The target is a bacterial methylated-DNA--[protein]-cysteine S-methyltransferase.

Target sequence: MNSLSARIIEAVRSVPYGSVATYGDIAFLAGHPKAARRVARLLHSSSASLQLPWHRVVGSQGKILLKGAGFDEQKRRLQAEGVIVDTQGRIDLELYRAKSADEGPLI

Starting antibody Fv, with heavy (HC) and light (LC) chains each numbered sequentially: VH: QVQLQESGPGLVEPSGTLSLTCAVSGGFEGGLYAWTWVRQTPGTGLEWIGEIDFEGSTDYNPSLKSRVTISVDKSKNQFSLKLSSVIAADTAAYYCARESLIFGGEDYWGQGTLVTVSS VL: DIQMTQSPSSLSASVGDRVSITCRASQNIDFFLNWYQQKPGKAPKLLINAASNLQSGVPSRVSGSGSGTDFTLTISSLQSEDFATYYCQQVEDAPLTFGQGTKVEIK

Co-folded model of the target and the binder:
Amino acid sequence: MNSLSARIIEAVRSVPYGSVATYGDIAFLAGHPKAARRVARLLHSSSASLQLPWHRVVGSQGKILLKGAGFDEQKRRLQAEGVIVDTQGRIDLELYRAKSADEGPLI
Amino acid sequence: QVQLQESGPGLVEPSGTLSLTCAVSGGFEGGLYAWTWVRQTPGTGLEWIGEIDFEGSTDYNPSLKSRVTISVDKSKNQFSLKLSSVIAADTAAYYCARESLIFGGEDYWGQGTLVTVSS
Amino acid sequence: DIQMTQSPSSLSASVGDRVSITCRASQNIDFFLNWYQQKPGKAPKLLINAASNLQSGVPSRVSGSGSGTDFTLTISSLQSEDFATYYCQQVEDAPLTFGQGTKVEIK
């Protein structure tokens, strides 16, 4: 596991229950603002084996970007955490975005 | 059911700028994708030029980085390639493609367009 | 840059033959390896991503295996539509480099 992957994993794990972060938020926290593609790949190719809360990561406009079964599962998991998700997969980031903590990681 | 189509001039003068546009049916909404340019010659084979991802971030082949710009026009459902200061070695078939970011791979390709660098 | 070396550069085979094409990465790319088929005058077609994930519509006689640095594309019983050039591509790290290709020709 390279150091970028480790930082991405740490950043994703820091997103609190009932909160969300964007792919860009995670990339920024990992120290590589342009690494959103690496975040997406790691979350959606490895999350089951690493038990990552991949469902807490959404697009920059508060939208679930997965399609089909992935959309349904992410919506279901977020709703189970008390996050309101509309029929189009949109989440109010003002309400649910994990605080960009001035003290470092999102938690 | 995404369709991609390249367009642009097929002939470019040396030291000029190669400029291509890729029309994307269905637009850019809702997906973990990057939008990619690849070129091909018999001598160099397939070469990844660069991409622009779903967040608007670009990544370019270091061999071309100083000469390449990839951009998106969401209102026209298009993304574009500009390659400046072209030389004869830039003569190639140019493809636009969509990269699926979940597992990787260019799953939809344009038909390709030949660009010749010649006076 | 991660270099991808395919072997062989070309091969001749008959319908019904089993053929294998290898691809070697200059460094560990885990499973981030794609295989493409290209016929003359056409764009490449994605056959396999993540080393072994067969794409929709690709016949089951086509398979991929390997991880790390060594990968194999296998066609278990060659058909007339399989005569083409095959490329591997790594997608672990940019630039997303291709192998030089393997041409499969009618014997």

All structures and outcomes here are computed predictions, not experimental measurements.

## Trial 1: HC G31A

Q: Would HC G31A make the binder better?

A: Probably not; it looks worse and is dropped. Like glycine, alanine only grazes target Leu65 and Lys67, while HC Glu55 gains packing against target Ser60. These contacts don't explain the decline; the loop may need glycine's backbone freedom.

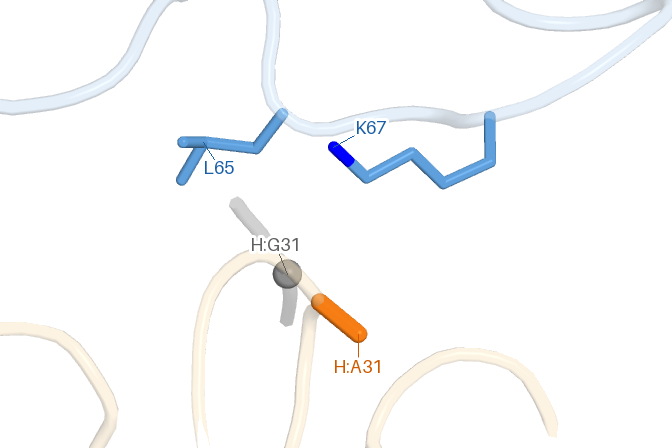
HC G31A near target Leu65 and Lys67, with the old side chain gray, the new one orange and target residues blue. The close-ups each come from a single predicted structure, whose polar contacts are dashed; the discussion ignores those that don't recur across predictions.

## Trial 2: HC G30Q

Q: I'm curious: does HC G30Q leave the target bound more firmly in the prediction?

A: Yes, it is predicted to bind more firmly and becomes the best design so far. Glutamine keeps this CDR-H1 position's backbone hydrogen bond to target Lys67 and adds packing against Lys63, which probably helps. HC Glu29 also settles against target Lys67, and HC Glu55 hydrogen-bonds to target Gly24's backbone.

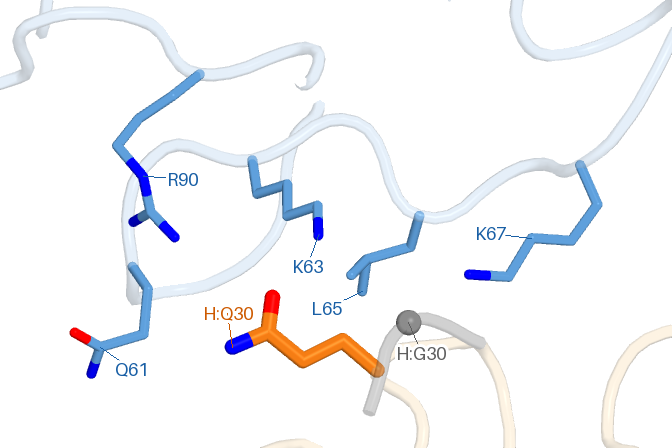
HC G30Q with target Lys63, Leu65 and Lys67.

## Trial 3: HC E51R

Q: True or false: with HC E51R, predicted binding falls below that of the best design so far.

A: True, it is predicted to bind far less well and is discarded. HC Glu51, in CDR-H2, forms a salt bridge with target Arg37. With arginine, no reliable binding arrangement emerges, plausibly because two positive charges would meet.

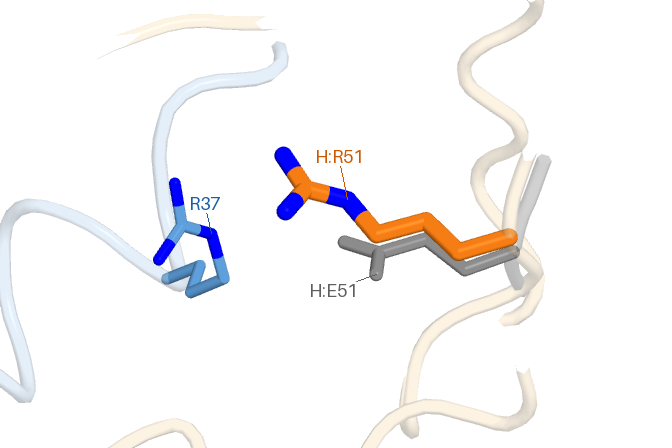
HC E51R with target Arg37.

## Trial 4: LC D93N

Q: Suppose I introduce LC D93N. What happens to predicted binding?

A: It is expected to stay about the same, so aspartate remains. This CDR-L3 residue forms a salt bridge with target Arg38, which neutral asparagine merely brushes. The bridge seems dispensable.

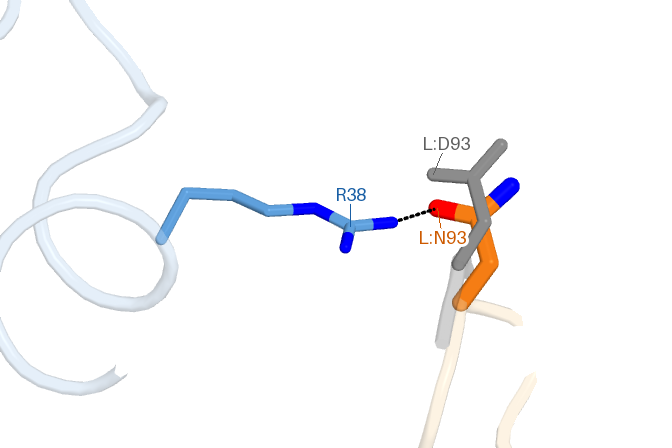
LC D93N with target Arg38.

## Trial 5: HC Q30D

Q: Please tell me: with HC Q30D, does the modelled binder become less sticky?

A: No, it is predicted to be stickier, and the replacement is kept. Aspartate preserves the packing against target Lys63 and the backbone hydrogen bond to Lys67. Its negative charge adds a salt bridge with Lys63, the likely source of the gain.

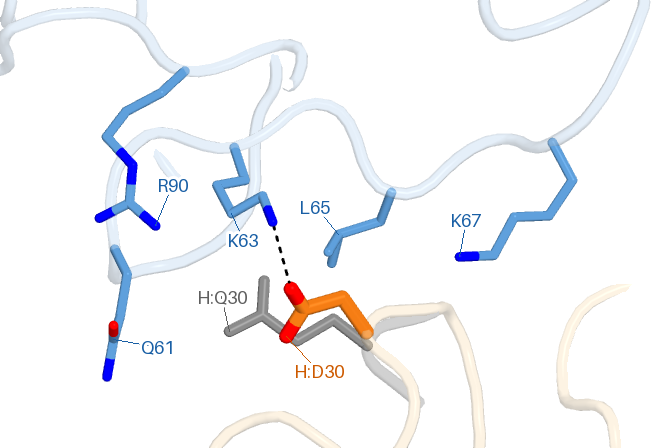
HC Q30D with target Lys63, Leu65 and Lys67.

## Trial 6: HC G31E

Q: Would HC G31E improve on the design carrying HC Asp30?

A: Probably not; it looks far worse, so glycine stays. Glycine lies lightly against target Leu65 and Lys67, whereas the glutamate variant cannot be placed on the target with confidence. A nearby lysine is apparently not enough to make an acid welcome.

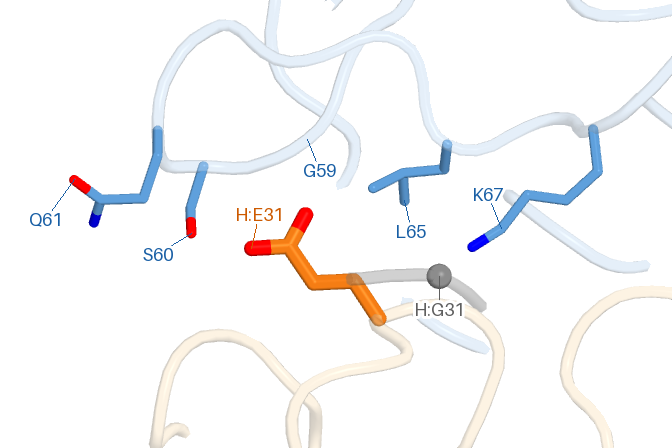
HC G31E with target Ser60, Leu65 and Lys67.

## Trial 7: HC G31R

Q: I'd appreciate your insight: is HC G31R expected to hold the target more firmly than the best design so far?

A: No, predicted binding is far weaker, and arginine is rejected. Glycine's faint contacts with target Leu65 and Lys67 give way to an uncertain complex. Since both charges fail, crowding or loop shape may be the underlying problem.

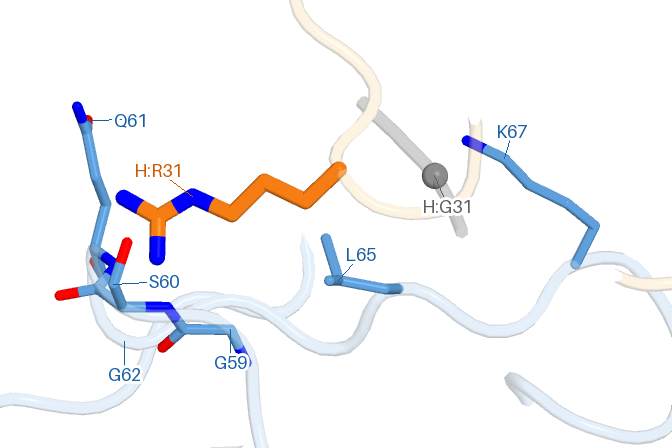
HC G31R laid onto the earlier design's pose, with target Ser60, Leu65 and Lys67.

## Trial 8: LC D93N

Q: True or false: with HC Asp30 now in place, LC D93N weakens predicted binding.

A: False; it is predicted to bind about as well, and is not adopted. The salt bridge with target Arg38 again shrinks to a glancing contact. Exposed charge pairs often contribute little because water competes for them, which may apply here.

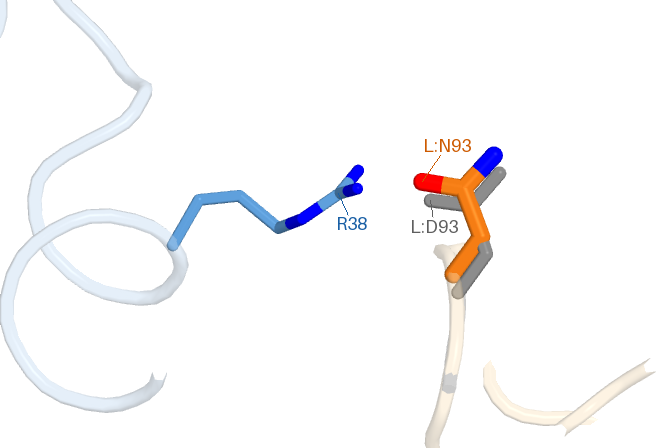
LC D93N beside target Arg38.

## Trial 9: HC D30Y

Q: If I introduce HC D30Y, what happens to modelled binding?

A: It is predicted to decrease, so aspartate stays. Tyrosine retains the backbone hydrogen bond to target Lys67 but loses both packing and the salt bridge with Lys63, probably the main cost. Elsewhere, HC Phe54 loses its packing against target Ala36, while HC Glu55 comes to rest against target Ser60.

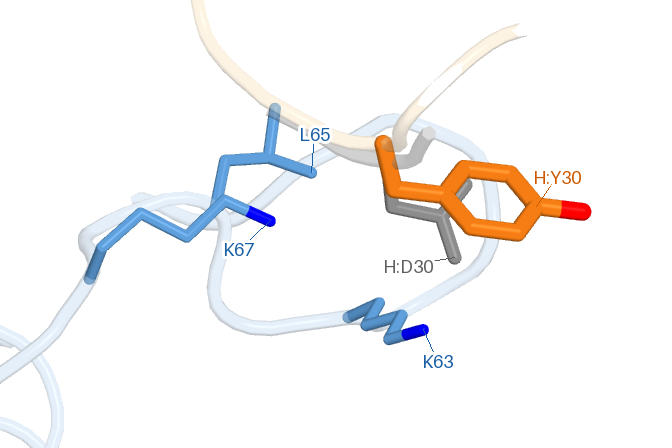
HC D30Y with target Lys63, Leu65 and Lys67.

## Trial 10: HC G31L

Q: Can you tell me whether HC G31L makes the modelled binder less sticky?

A: Yes, it is predicted to be less sticky and is set aside. Leucine packs against target Leu65, Leu66 and Lys67, a stretch glycine hardly reaches, and other gains include a salt bridge from HC Glu99 to target Arg41. However, the hydrogen bonds from HC Asp30 to target Lys67 and HC Glu55 to target Gly24 disappear, as does HC Ile102's packing against target His44. Accommodating a side chain here seems to disturb more valuable contacts.

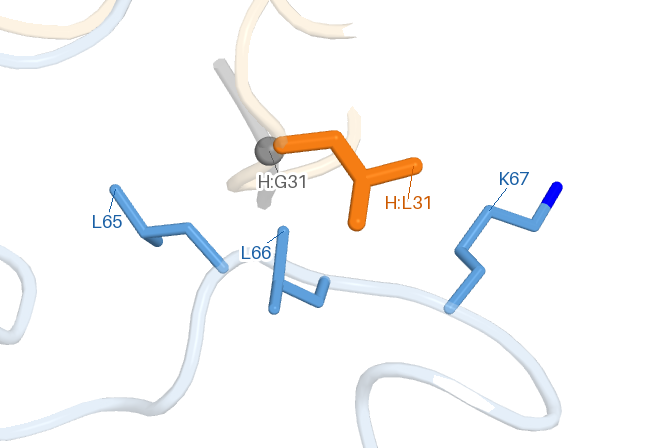
HC G31L with target Leu65, Leu66 and Lys67.

## Trial 11: LC D93F

Q: Would LC D93F make the binder better?

A: Probably not; it looks essentially unchanged and is not kept. Phenylalanine only skims target Arg38, giving up the salt bridge, and LC Glu92 loses a backbone hydrogen bond to target Arg41. The position appears tolerant of very different side chains.

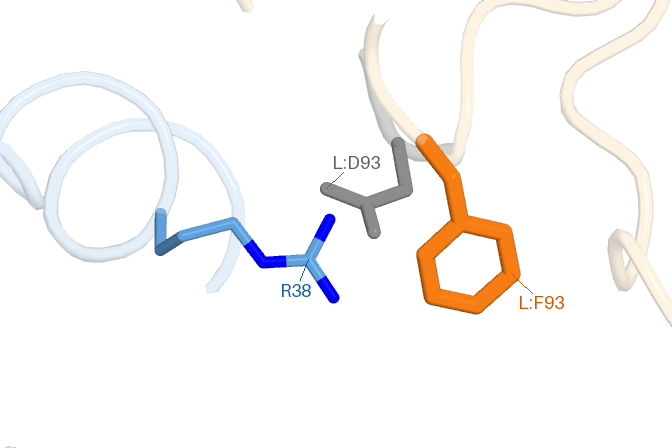
LC D93F with target Arg38.

## Trial 12: HC E29R

Q: I wonder: does HC E29R give a firmer predicted hold than the best design so far?

A: No, the computed hold is weaker, so glutamate remains. HC Glu29, in CDR-H1, lies against target Lys67 and forms a salt bridge with it. Arginine makes no lasting target contact, plausibly because the lysine repels it.

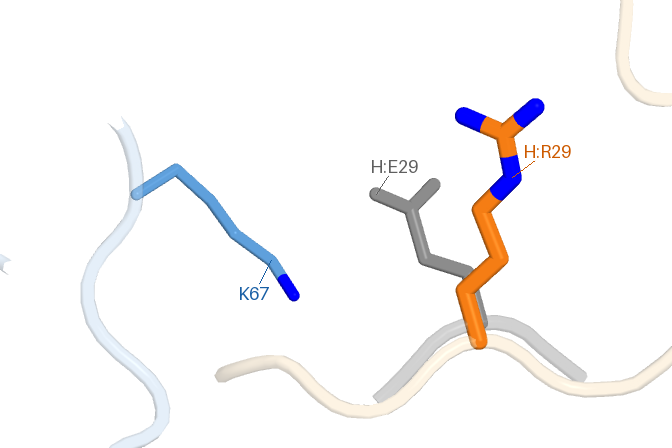
HC E29R with target Lys67.

## Trial 13: LC V91T

Q: True or false: with LC V91T, the design is no longer expected to bind as well.

A: False; predicted binding is about equal, and valine stays. Threonine keeps this CDR-L3 position's backbone hydrogen bond to target Arg41 and adds another through its hydroxyl. LC Glu92 loses its own backbone bond to that arginine, so the changes may cancel.

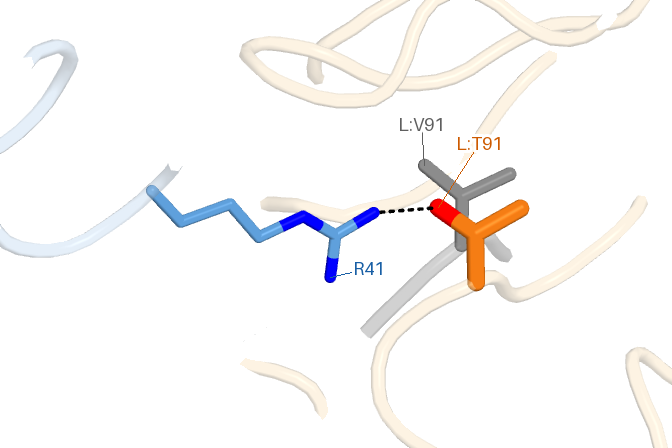
LC V91T with target Arg41.

## Trial 14: HC G104Y

Q: Say I introduce HC G104Y. What happens to predicted binding?

A: It is expected to decrease sharply, and tyrosine is discarded. HC Gly104, in CDR-H3, has no persistent target contact. Tyrosine only brushes target Arg41, His44 and Ser45, while HC Ile102 and HC Phe103 both lose their packing against that serine. The bulky ring may distort the loop.

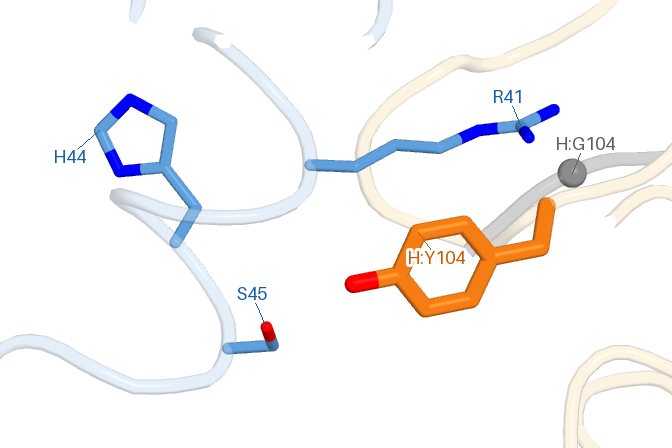
HC G104Y with target Arg41, His44 and Ser45.

## Trial 15: HC I102S

Q: If you can, tell me: does HC I102S make the modelled binder less sticky?

A: No, it is predicted to be stickier and becomes the best design so far. Isoleucine in CDR-H3 rests against target His44 and Ser45, whereas serine scarcely meets His44 and Leu66. New packing appears elsewhere: HC Leu32 with target His44, HC Phe54 with target Ala40, and HC Leu101 with target Arg41.

In exchange, HC Glu29 loses its salt bridge to target Lys67, and HC Leu32 and HC Phe103 stop packing against target Ala40 and Ser45, respectively. The smaller residue may let its neighbors settle better overall.

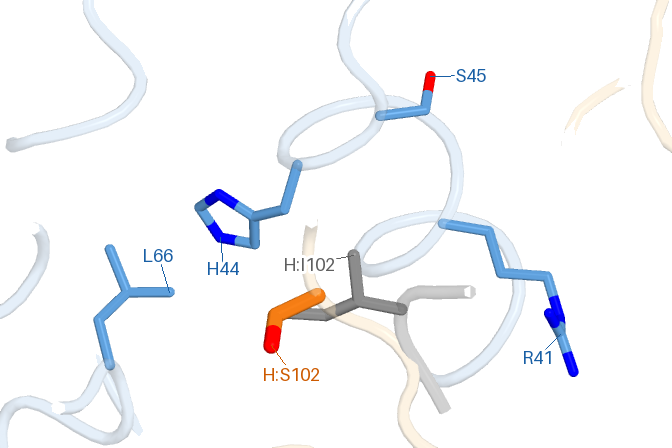
HC I102S with target Arg41, His44, Ser45 and Leu66.

## Trial 16: LC E92D

Q: Would LC E92D improve the design that now carries HC Ser102?

A: Probably not; it looks about the same, so glutamate stays. Both acids hydrogen-bond to target Asn2 and form a salt bridge with Arg38 from CDR-L3. The shorter aspartate adds a backbone hydrogen bond to that arginine without evident benefit.

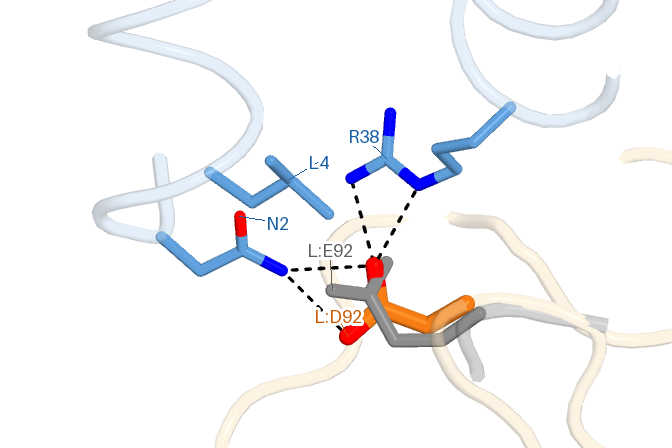
LC E92D with target Asn2, Leu4 and Arg38.

## Trial 17: HC D30I

Q: I'm curious: is the target predicted to be held more firmly with HC D30I?

A: No, the modelled hold is far weaker, and isoleucine is dropped. The backbone hydrogen bond to target Lys67 survives, but the salt bridge with Lys63 goes, as with tyrosine. HC Glu55 also loses its bond to target Gly24, and LC Asp30 its bond and packing with target Asn2. These wider losses may explain the larger decline, although HC Glu29 regains its bridge to target Lys67 and HC Phe103 packs against target His44.

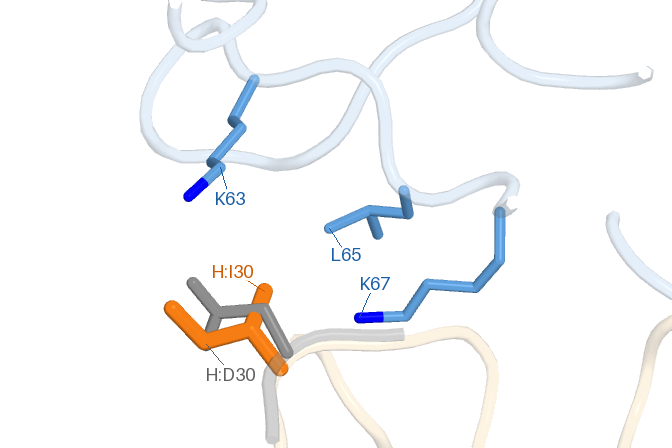
HC D30I with target Lys63, Leu65 and Lys67.

## Trial 18: LC D30H

Q: True or false: with LC D30H, predicted binding falls short of the best design so far.

A: True, it is predicted to bind less well, so aspartate remains. LC Asp30, in CDR-L1, nestles against target Met1 and Asn2 and hydrogen-bonds to Ser5 and Asn2's backbone. Histidine keeps only the Asn2 packing, and HC Glu55 loses a hydrogen bond to target Ser60's backbone. A compact hydrogen-bond acceptor probably fits the target's N-terminus better than a ring.

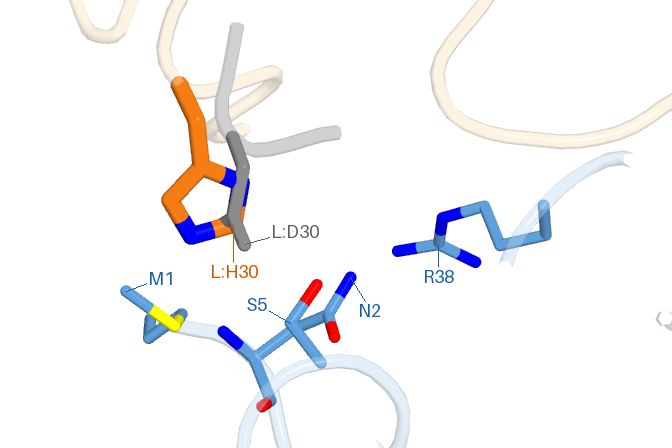
LC D30H with target Met1, Asn2, Ser5 and Arg38.

## What the target wants

The best design overall carries HC G30D, reached through glutamine, and HC I102S. It is predicted to bind far better than the starting design, with a confidently modelled interface.

Final sequence: VH: QVQLQESGPGLVEPSGTLSLTCAVSGGFEDGLYAWTWVRQTPGTGLEWIGEIDFEGSTDYNPSLKSRVTISVDKSKNQFSLKLSSVIAADTAAYYCARESLSFGGEDYWGQGTLVTVSS VL: DIQMTQSPSSLSASVGDRVSITCRASQNIDFFLNWYQQKPGKAPKLLINAASNLQSGVPSRVSGSGSGTDFTLTISSLQSEDFATYYCQQVEDAPLTFGQGTKVEIK

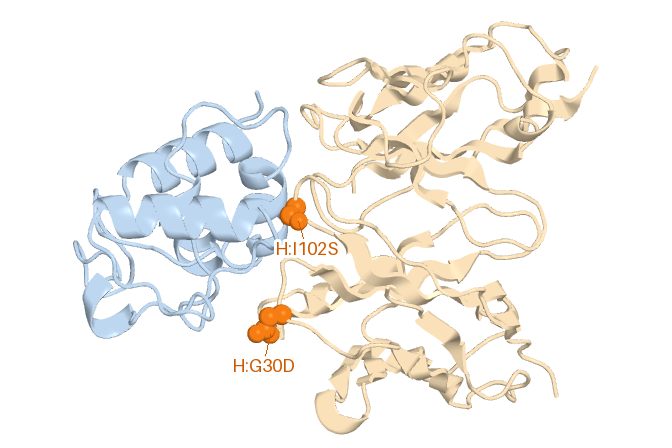
The final complex, with the target pale blue, the binder pale orange and side chains that differ from the start as orange spheres.

The predictions favor acids facing the target's positive charges, most clearly HC Asp30 at target Lys63. HC Glu51 at target Arg37 and HC Glu29 near target Lys67 both fare better than arginine, and LC Asp30 suits the target's N-terminus better than histidine. Either acid serves at LC position 92, opposite target Arg38, while LC position 93 needs no charge and LC position 91 accepts valine or threonine.

The modelled interface also includes positions not varied here. HC Asp59 and HC Glu99 pair with target Arg37 and Arg41, respectively. Hydrophobic HC Leu32 and HC Phe54 cover target Tyr23 and Leu65, while HC Leu101 and LC Phe32 lie along the helix bearing target Arg41.

Within the loops, the predictions favor small residues: glycine at HC positions 31 and 104, and serine over isoleucine at HC position 102. They argue against positive charges facing the target's basic residues, hydrophobic replacements for HC Asp30, and added bulk at those glycines, even when it creates new contacts.